User: The target is a DUF1064 domain-containing protein: MNKLESEYAQRLEALKACGEIIWWSFESVKLRLADNTFYTPDFFVQRVDGSFEVHETKGFMRDDANVKLKVANEFFPWTFYLVRKEVGGFGWDIRKIGNKDF

The starting binder is a nanobody: QVQLQESGGGLVQPGGSLRLSCAASGSIDDDAFVGWYRQAPGKQREPVAISFSEDGTYYAEPVKGRFTISRDNAQNKVYLQMNSLKPEDTAVYYCWLFDQRRRSESWGQGTQVTVSS

Modelled complex:
Amino acid sequence: MNKLESEYAQRLEALKACGEIIWWSFESVKLRLADNTFYTPDFFVQRVDGSFEVHETKGFMRDDANVKLKVANEFFPWTFYLVRKEVGGFGWDIRKIGNKDF
Amino acid sequence: QVQLQESGGGLVQPGGSLRLSCAASGSIDDDAFVGWYRQAPGKQREPVAISFSEDGTYYAEPVKGRFTISRDNAQNKVYLQMNSLKPEDTAVYYCWLFDQRRRSESWGQGTQVTVSS
């Protein structure tokens, strides 16, 4: 876990403590995209309503990792987020994948 | 749709052990998520243990070190070994599976576990 991922994990722990999510896991999930083709998200999260989310921290992203993320978003009935540090602050910029306003 | 059936529940004294079994009606793929949830009276159903693949596993904090999830994909079975049981573990335990190829989940009917002296 790099520095960016560690800092985001602290935010996920805070969300868990305040009752917004049940649990989260780092790089422990393999999403099947095709035969012998898998995507491992940075964070897999379950919200209190039972729904799953993927949170992908965006430091440096290879083109093939970006393709896998977009394909996973099309295949799974879950919400996929790109997460980066807010410019000039200590907050987070969290964007839902497939939102054309971003 | 895969059907799930739990067994192995019952009454046990504090400090005792139980092994829950879950039989699936069809094949459990290596990439399937399998897990155990529980629900105590008046409470919401909560995850106990989830195996995301052969490599990744989640355990709820109250059960870490006491419960072990395992799977036997060749026999289409999922297990929960429960050791050092406490009265707080009293609940209905549900087997859960997420089929990545169908993008769907399945639930068992539940098995009662009661820990009481």
């Amino acid at each position: 876990m790099n520095k960016l991922e560690s800092e985001y994990a602290q935010r996920l722990e805070a969300l868990k403590a305040c009752g917004e999510i049940i649990w989260w896991s780092f790089e422990s999930v393999k999403l099947r995209l095709a035969d012998n083709t898998f995507y491992t998200p940075d964070f897999f999260v379950q919200r209190v309503d039972g729904s799953f989310e993927v949170h992908e921290t965006k430091g440096f992203m290879r083109d093939d990792a970006n393709v896998k993320l977009k394909v996973a978003n099309e295949f799974f009935p879950w919400t996929f987020y790109l997460v980066r540090k807010e410019v000039g602050g200590f907050g987070w910029d969290i964007r839902k994948i497939g939102n054309k306003d971003f | 749709q895969v059907q799930l059936q739990e067994s192995g529940g019952g009454l046990v004294q504090p400090g005792g052990s139980l092994r829950l079994s879950c039989a699936a009606s069809g094949s459990i793929d290596d990439d399937a998520f399998v897990g155990w949830y529980r629900q105590a009276p008046g409470k919401q159903r909560e995850p106990v243990a989830i195996s995301f693949s052969e490599d990744g596993t989640y355990y709820a904090e109250p059960v870490k070190g006491r419960f072990t999830i395992s799977r036997d994909n060749a026999q289409n079975k999922v297990y929960l070994q429960m050791n050092s049981l406490k009265p707080e573990d009293t609940a209905v335990y549900y087997c859960w599976l997420f089929d990545q190829r169908r993008r769907s989940e399945s639930w068992g009917q539940g098995t009662q576990v009661t820990v009481s002296s």

Where do they meet?

Reply: Mostly on the target's strands and loops. Target Ile22, Trp23, Val29, Phe44 and Phe52 offer hydrophobic surface, as does the stretch from Phe75 to Trp78. Target Gln46, Arg32 and the backbone around Lys30 offer polar partners. The nanobody uses all three binding loops (CDRs) and framework residues Tyr37 and Pro47. Numbering is sequential along each chain, and both have a Phe52. All structures and changes in binding here are predictions, not measurements.

User: Categorise binder phenylalanine 98 to aspartate: affinity-enhancing, affinity-reducing or affinity-neutral.

Reply: Affinity-neutral in the prediction, so the starting design remains the running best. The CDR3 ring rests against target Phe76 and Trp78, whereas aspartate finds no lasting partner. The binder shifts and brings Pro47 and Ile50 onto target Phe52, which may offset the loss.

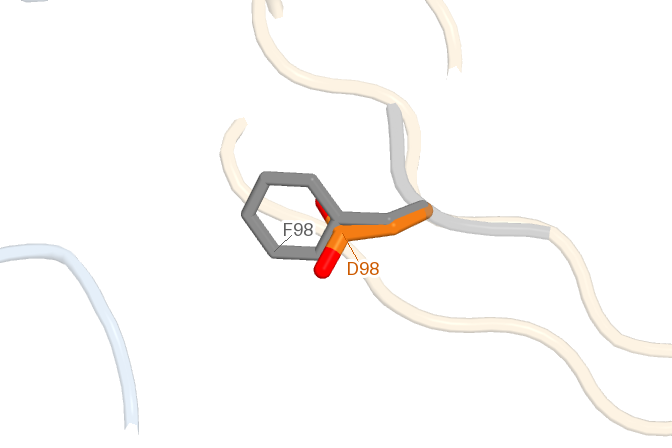
Phenylalanine 98 to aspartate, old binder overlaid on the new pose, with the old side chain gray, the new orange and no target residue (otherwise blue) near enough to draw. Throughout, dashed lines are the polar contacts of just the one model drawn; the discussion ignores those that don't recur across predictions.

User: Does isoleucine 50 to leucine improve on the running best?

Reply: Yes, it is a predicted improvement and carries forward. This CDR2 side chain trades target Trp23 for target Phe52. The pose shifts, and binder Tyr58 replaces Tyr37 in hydrogen bonding to target Gln46. Leucine branches farther from the backbone, which may suit this arrangement.

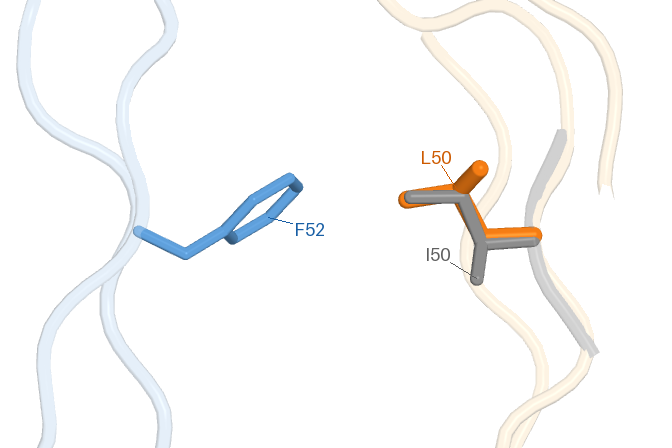
Isoleucine 50 to leucine beside target Phe52, old binder overlaid on the new pose.

User: What would you expect from phenylalanine 33 to tryptophan together with tyrosine 58 to phenylalanine?

Reply: Expect weaker binding. The larger ring at 33, in CDR1, gains target Val29 and Phe44 but leaves Phe76. Without its hydroxyl, residue 58 cannot hydrogen bond to target Gln46, and it retains only Trp23 as the pose shifts. Neither mutation can be blamed separately, and both are dropped.

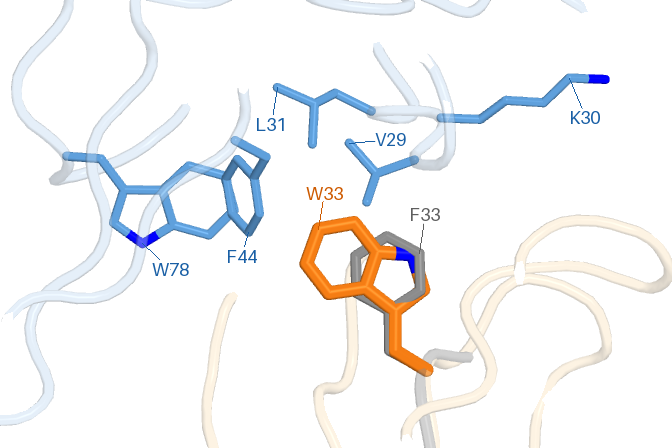
Phenylalanine 33 to tryptophan near target Val29, Leu31, Phe44 and Trp78, old binder overlaid on the new pose.

User: True or false: phenylalanine 33 to tyrosine would cost some binding.

Reply: True, and the predicted loss is large. Tyrosine keeps target Leu31 and Trp78 and adds a hydrogen bond to the Lys30 backbone, but loses Phe76. In this pose, the new bond may not repay the cost of taking a hydroxyl out of water.

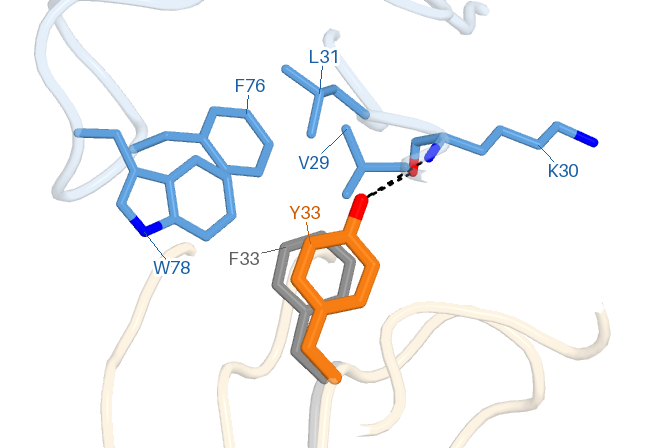
Phenylalanine 33 to tyrosine near target Lys30, Leu31, Phe76 and Trp78.

User: How would you categorise binder phenylalanine 52 to tryptophan plus glutamine 100 to tryptophan?

Reply: Strongly affinity-reducing, as modelled. Binder Phe52 had covered target Val29 and Phe44, while Gln100 hydrogen bonded to the backbone of target Lys30 and Arg32. The variant cannot be placed reliably, so crowding and lost hydrogen bonds are only possible explanations.

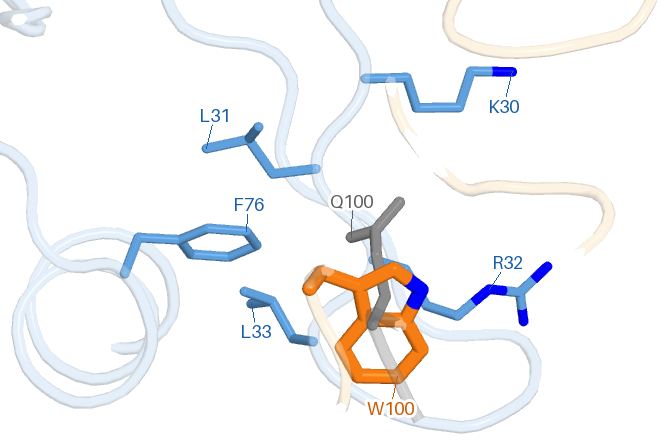
Glutamine 100 to tryptophan near target Lys30, Leu31, Arg32 and Phe76.

User: Is phenylalanine 98 to valine an improvement?

Reply: No, it is a predicted step backward. In the running best, the ring lies against target Phe76 and Pro77, and the shorter valine holds neither. Binder Tyr58 also loses its bond to target Gln46. Ring loss alone seems an incomplete explanation, since aspartate is tolerated here in the starting design.

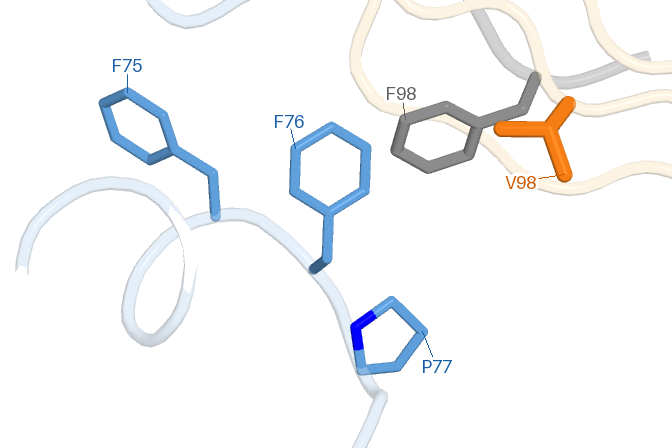
Phenylalanine 98 to valine near target Phe75, Phe76 and Pro77.

User: What should I expect from glycine 56 to valine?

Reply: Expect stronger binding, making this the running best. Glycine only grazes target Ser28, whereas valine gives CDR2 a side chain to rest against it. The binder shifts, bringing Asp31 to target Phe38 and Phe33 to target Val29, while binder Tyr37 takes back the Gln46 bond from Tyr58. Both the added packing and the repositioning may contribute.

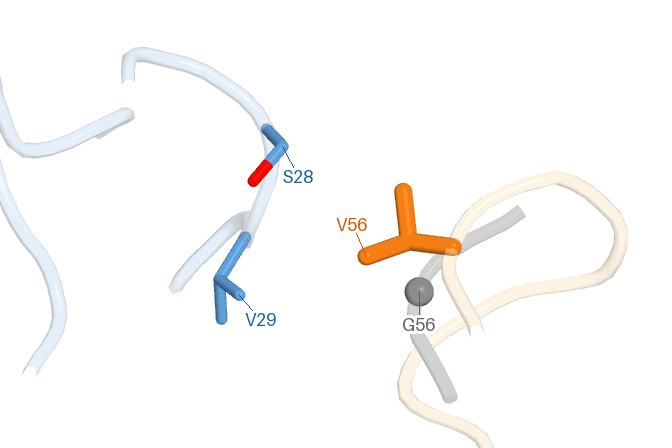
Glycine 56 to valine beside target Ser28 and Val29, old binder overlaid on the new pose.

User: True or false: binder phenylalanine 52 to threonine with glutamine 100 to tyrosine would weaken binding.

Reply: True, predicted binding falls sharply, and no dependable pose emerges. Threonine is probably too small to replace a ring spanning target Trp23, Val29, Phe44 and Phe52. Tyrosine lacks glutamine's amide, a group well suited to pairing with target backbone. Either mutation, or both, could be responsible.

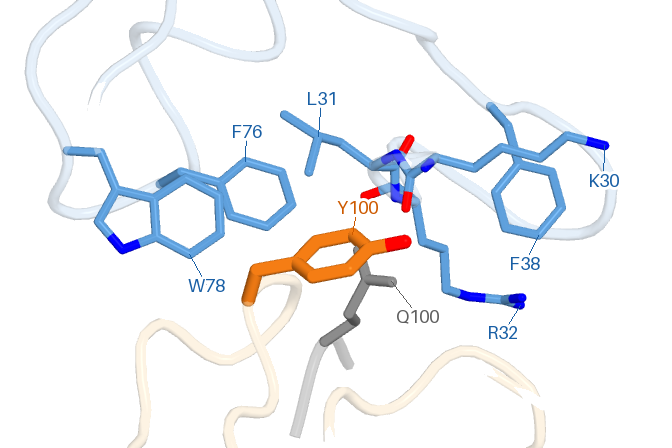
Glutamine 100 to tyrosine near target Lys30, Arg32 and Phe76, the variant overlaid on the earlier pose.

User: Which category fits aspartate 31 to tyrosine?

Reply: Affinity-reducing, by a wide computed margin. This CDR1 aspartate forms a salt bridge with target Arg32 and touches Phe38. Tyrosine keeps only Phe38, and binder Leu50 loses target Trp23. A bulky neutral ring may be a poor substitute for an acid beside that arginine.

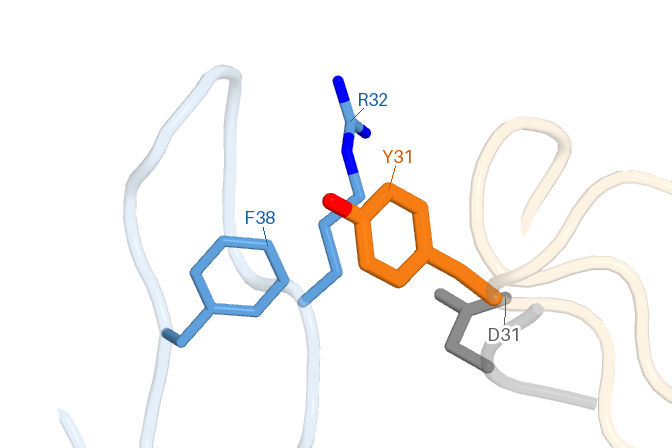
Aspartate 31 to tyrosine beside target Arg32 and Phe38.

User: Does valine 56 to isoleucine beat the running best?

Reply: No, it is predicted to bind less well. Isoleucine still meets target Ser28, but contacts disappear elsewhere: binder Asp31 with target Phe38, Leu50 with Trp23, and Gln100 with Leu31. The extra carbon may disturb the wider fit.

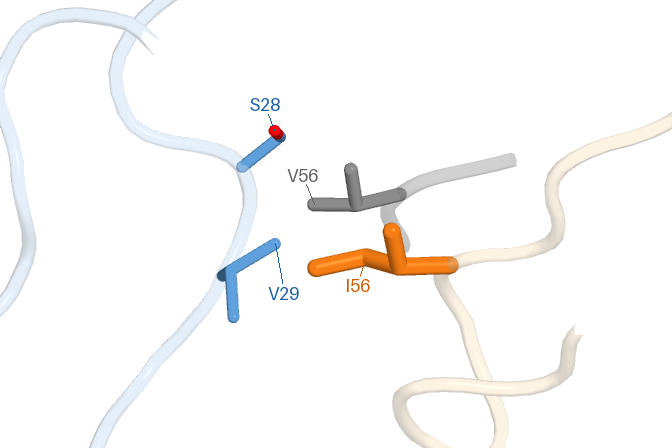
Valine 56 to isoleucine beside target Ser28 and Val29.

User: What would happen with phenylalanine 98 to arginine?

Reply: Expect much weaker binding. Packing against target Phe76 and Trp78 disappears, and the binder adopts a different pose, with arginine bonding to the backbone of target Asp49 and touching Gly50. The long, charged chain seems poorly accommodated in the ring's former place.

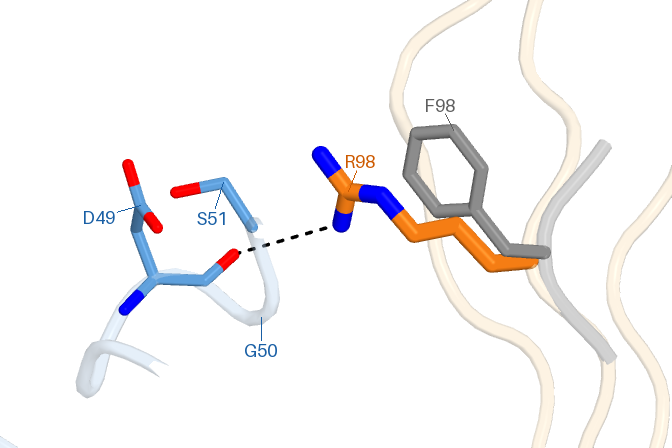
Phenylalanine 98 to arginine near target Asp49, Gly50 and Ser51, old binder overlaid on the new pose.

User: True or false: leucine 50 to glutamine with arginine 103 to isoleucine would cost binding.

Reply: False; predicted binding improves, and both mutations join the running best. Residue 50 exchanges packing on target Trp23 for a hydrogen bond to Gln46. In CDR3, residue 103 keeps target Phe76 while giving up Phe75 and a bond to the Arg32 backbone. Binder Tyr58 also gains target Ile22, and Gln100 gains target Phe76. Pairing amide with amide and hydrocarbon with ring plausibly helps, though this step cannot divide the credit.

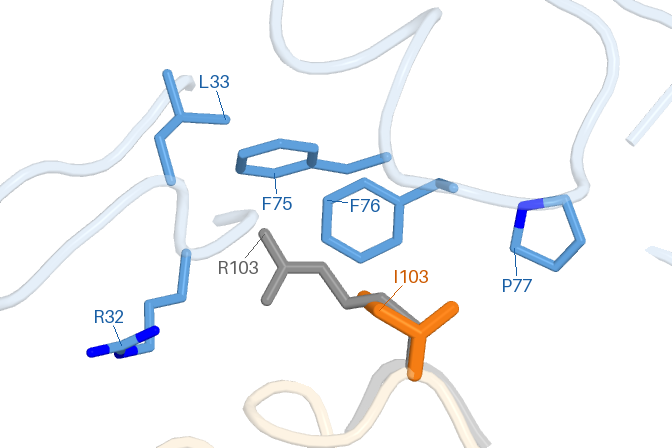
Arginine 103 to isoleucine near target Arg32, Phe75 and Phe76.

User: Categorise tyrosine 58 to histidine.

Reply: Affinity-neutral by prediction, so tyrosine stays. The smaller ring keeps target Trp23 and lets go of Ile22, suggesting that reaching Ile22 from this position adds little.

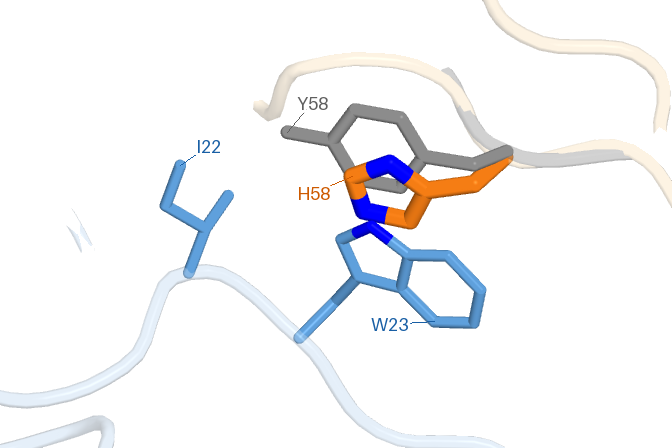
Tyrosine 58 to histidine beside target Ile22 and Trp23.

User: Is binder phenylalanine 52 to tyrosine, with isoleucine 103 to arginine, an improvement?

Reply: No, modelled binding is weaker. Tyrosine keeps the same hydrophobic partners. Arginine bonds to the backbone of target Arg32 and Leu33 and regains Phe75, while binder Gln100 loses target Phe76. Placing a hydroxyl or a charge against nonpolar surface may cost more than the new bonds return, but neither effect is isolated.

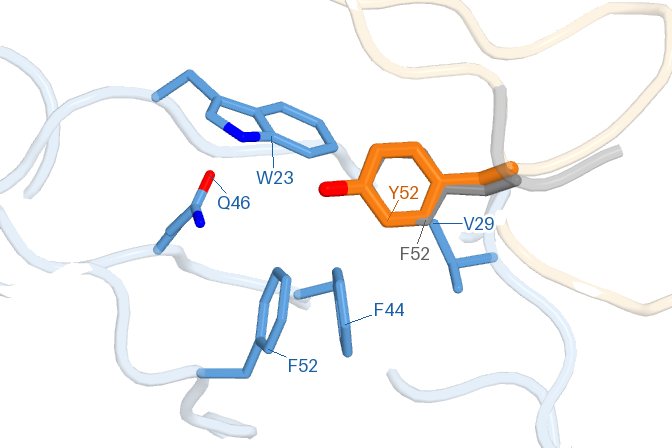
Binder phenylalanine 52 to tyrosine among target Trp23, Val29, Phe44, Gln46 and Phe52.

User: What would you expect from phenylalanine 33 to tyrosine on the present running best?

Reply: Expect roughly unchanged binding, so phenylalanine stays. Tyrosine again bonds to the target Lys30 backbone, now keeping Val29 and Trp78 but losing Leu31. Binder Arg101 also loses a salt bridge to target Asp35. The contrast with the earlier large loss suggests that the hydroxyl's cost depends on the pose and surrounding mutations.

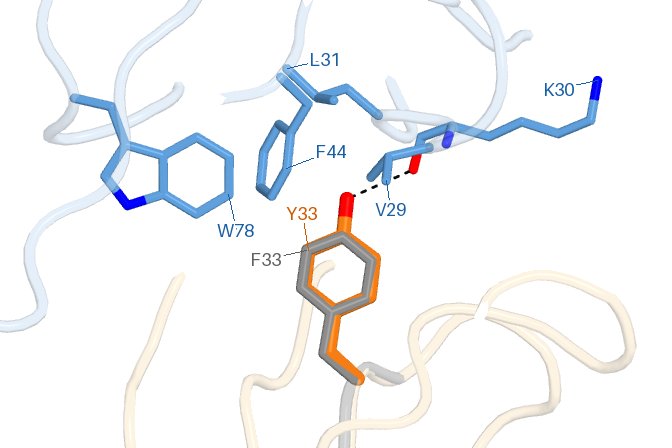
Phenylalanine 33 to tyrosine near target Val29, Lys30, Leu31 and Trp78.

User: True or false: phenylalanine 33 to leucine would give up some binding.

Reply: True, according to the prediction. Leucine holds target Trp78 but no longer reaches Val29 or Leu31. Hydrophobicity alone seems insufficient here without the breadth of a ring.

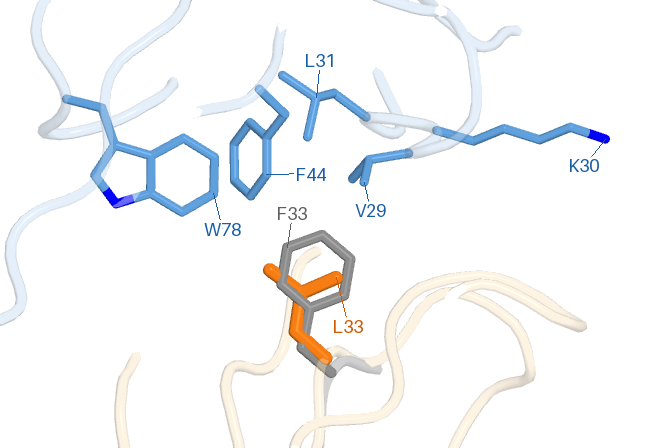
Phenylalanine 33 to leucine near target Val29, Leu31 and Trp78.

User: Where does binder phenylalanine 52 to tryptophan fall as a single mutation?

Reply: It is predicted to reduce affinity. Tryptophan touches the same target residues, Trp23, Val29, Phe44 and Phe52, but binder Asp31 loses target Phe38 and Arg101 loses its bridge to target Asp35. Accommodating the larger ring may strain the rest of the interface.

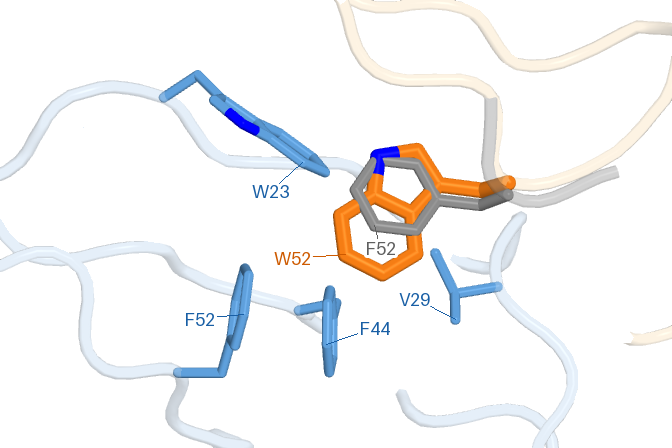
Binder phenylalanine 52 to tryptophan among target Trp23, Val29, Phe44 and Phe52.

User: Does aspartate 31 to glutamate improve on the running best?

Reply: No, the two are predicted to be roughly equal, and aspartate stays. Glutamate touches target Phe38 without the Arg32 salt bridge. Tyrosine also lacks that bridge yet fares far worse, so negative charge or modest bulk may matter more than the bridge itself.

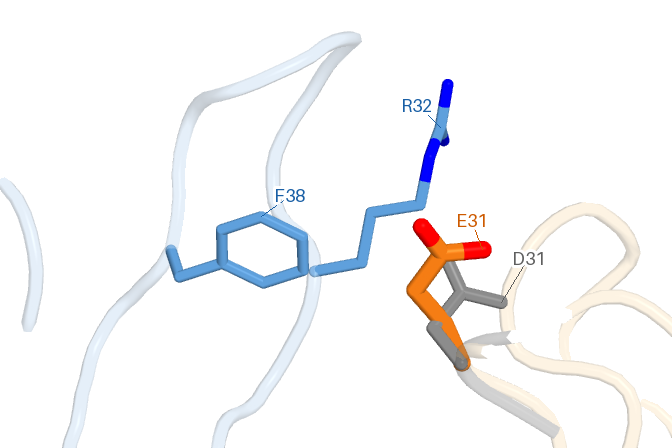
Aspartate 31 to glutamate beside target Arg32 and Phe38.

User: Which design is best overall?

Reply: The predictions favor this sequence: QVQLQESGGGLVQPGGSLRLSCAASGSIDDDAFVGWYRQAPGKQREPVAQSFSEDVTYYAEPVKGRFTISRDNAQNKVYLQMNSLKPEDTAVYYCWLFDQRRISESWGQGTQVTVSS

It carries isoleucine 50 to glutamine (by way of leucine), glycine 56 to valine and arginine 103 to isoleucine. It is predicted to bind far better than the start, with a confidently modelled interface.

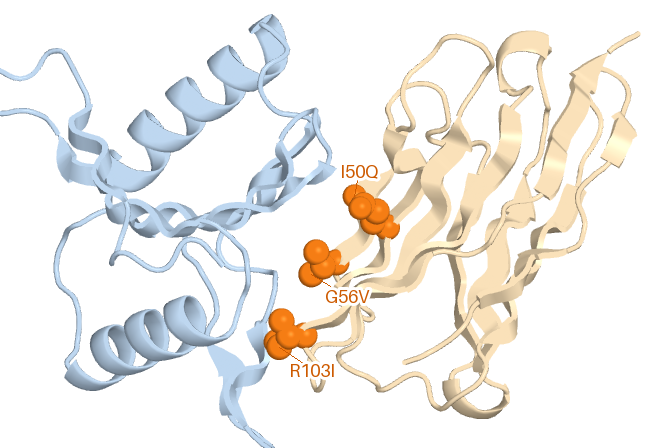
The final complex, target pale blue and binder pale orange, with side chains that differ from the start as orange spheres.

User: What does this target want from a binder?

Reply: The predictions favor medium-sized rings on its hydrophobic surface: binder Phe52 against target Trp23, Val29, Phe44 and Phe52; binder Phe33 against Val29, Leu31 and Trp78; and binder Phe98 against Phe76 and Trp78. They also favor valine at 56 against target Ser28 and, as a pair, Gln50 bonding to target Gln46 with Ile103 on target Phe76.

Binder position 31 accepts either acid near target Arg32, and position 58 accepts tyrosine or histidine on target Trp23. Binder Gln100 seems worth keeping for its bonds to the target backbone, although it is never changed alone.

The predictions discourage extra bulk at 52 or 56, leucine at 33, tyrosine at 31, valine or arginine at 98, and replacing 52 and 100 together. They also caution against trusting an added hydrogen bond: tyrosine at 33 makes one, yet ranges from neutral to far worse depending on the design around it.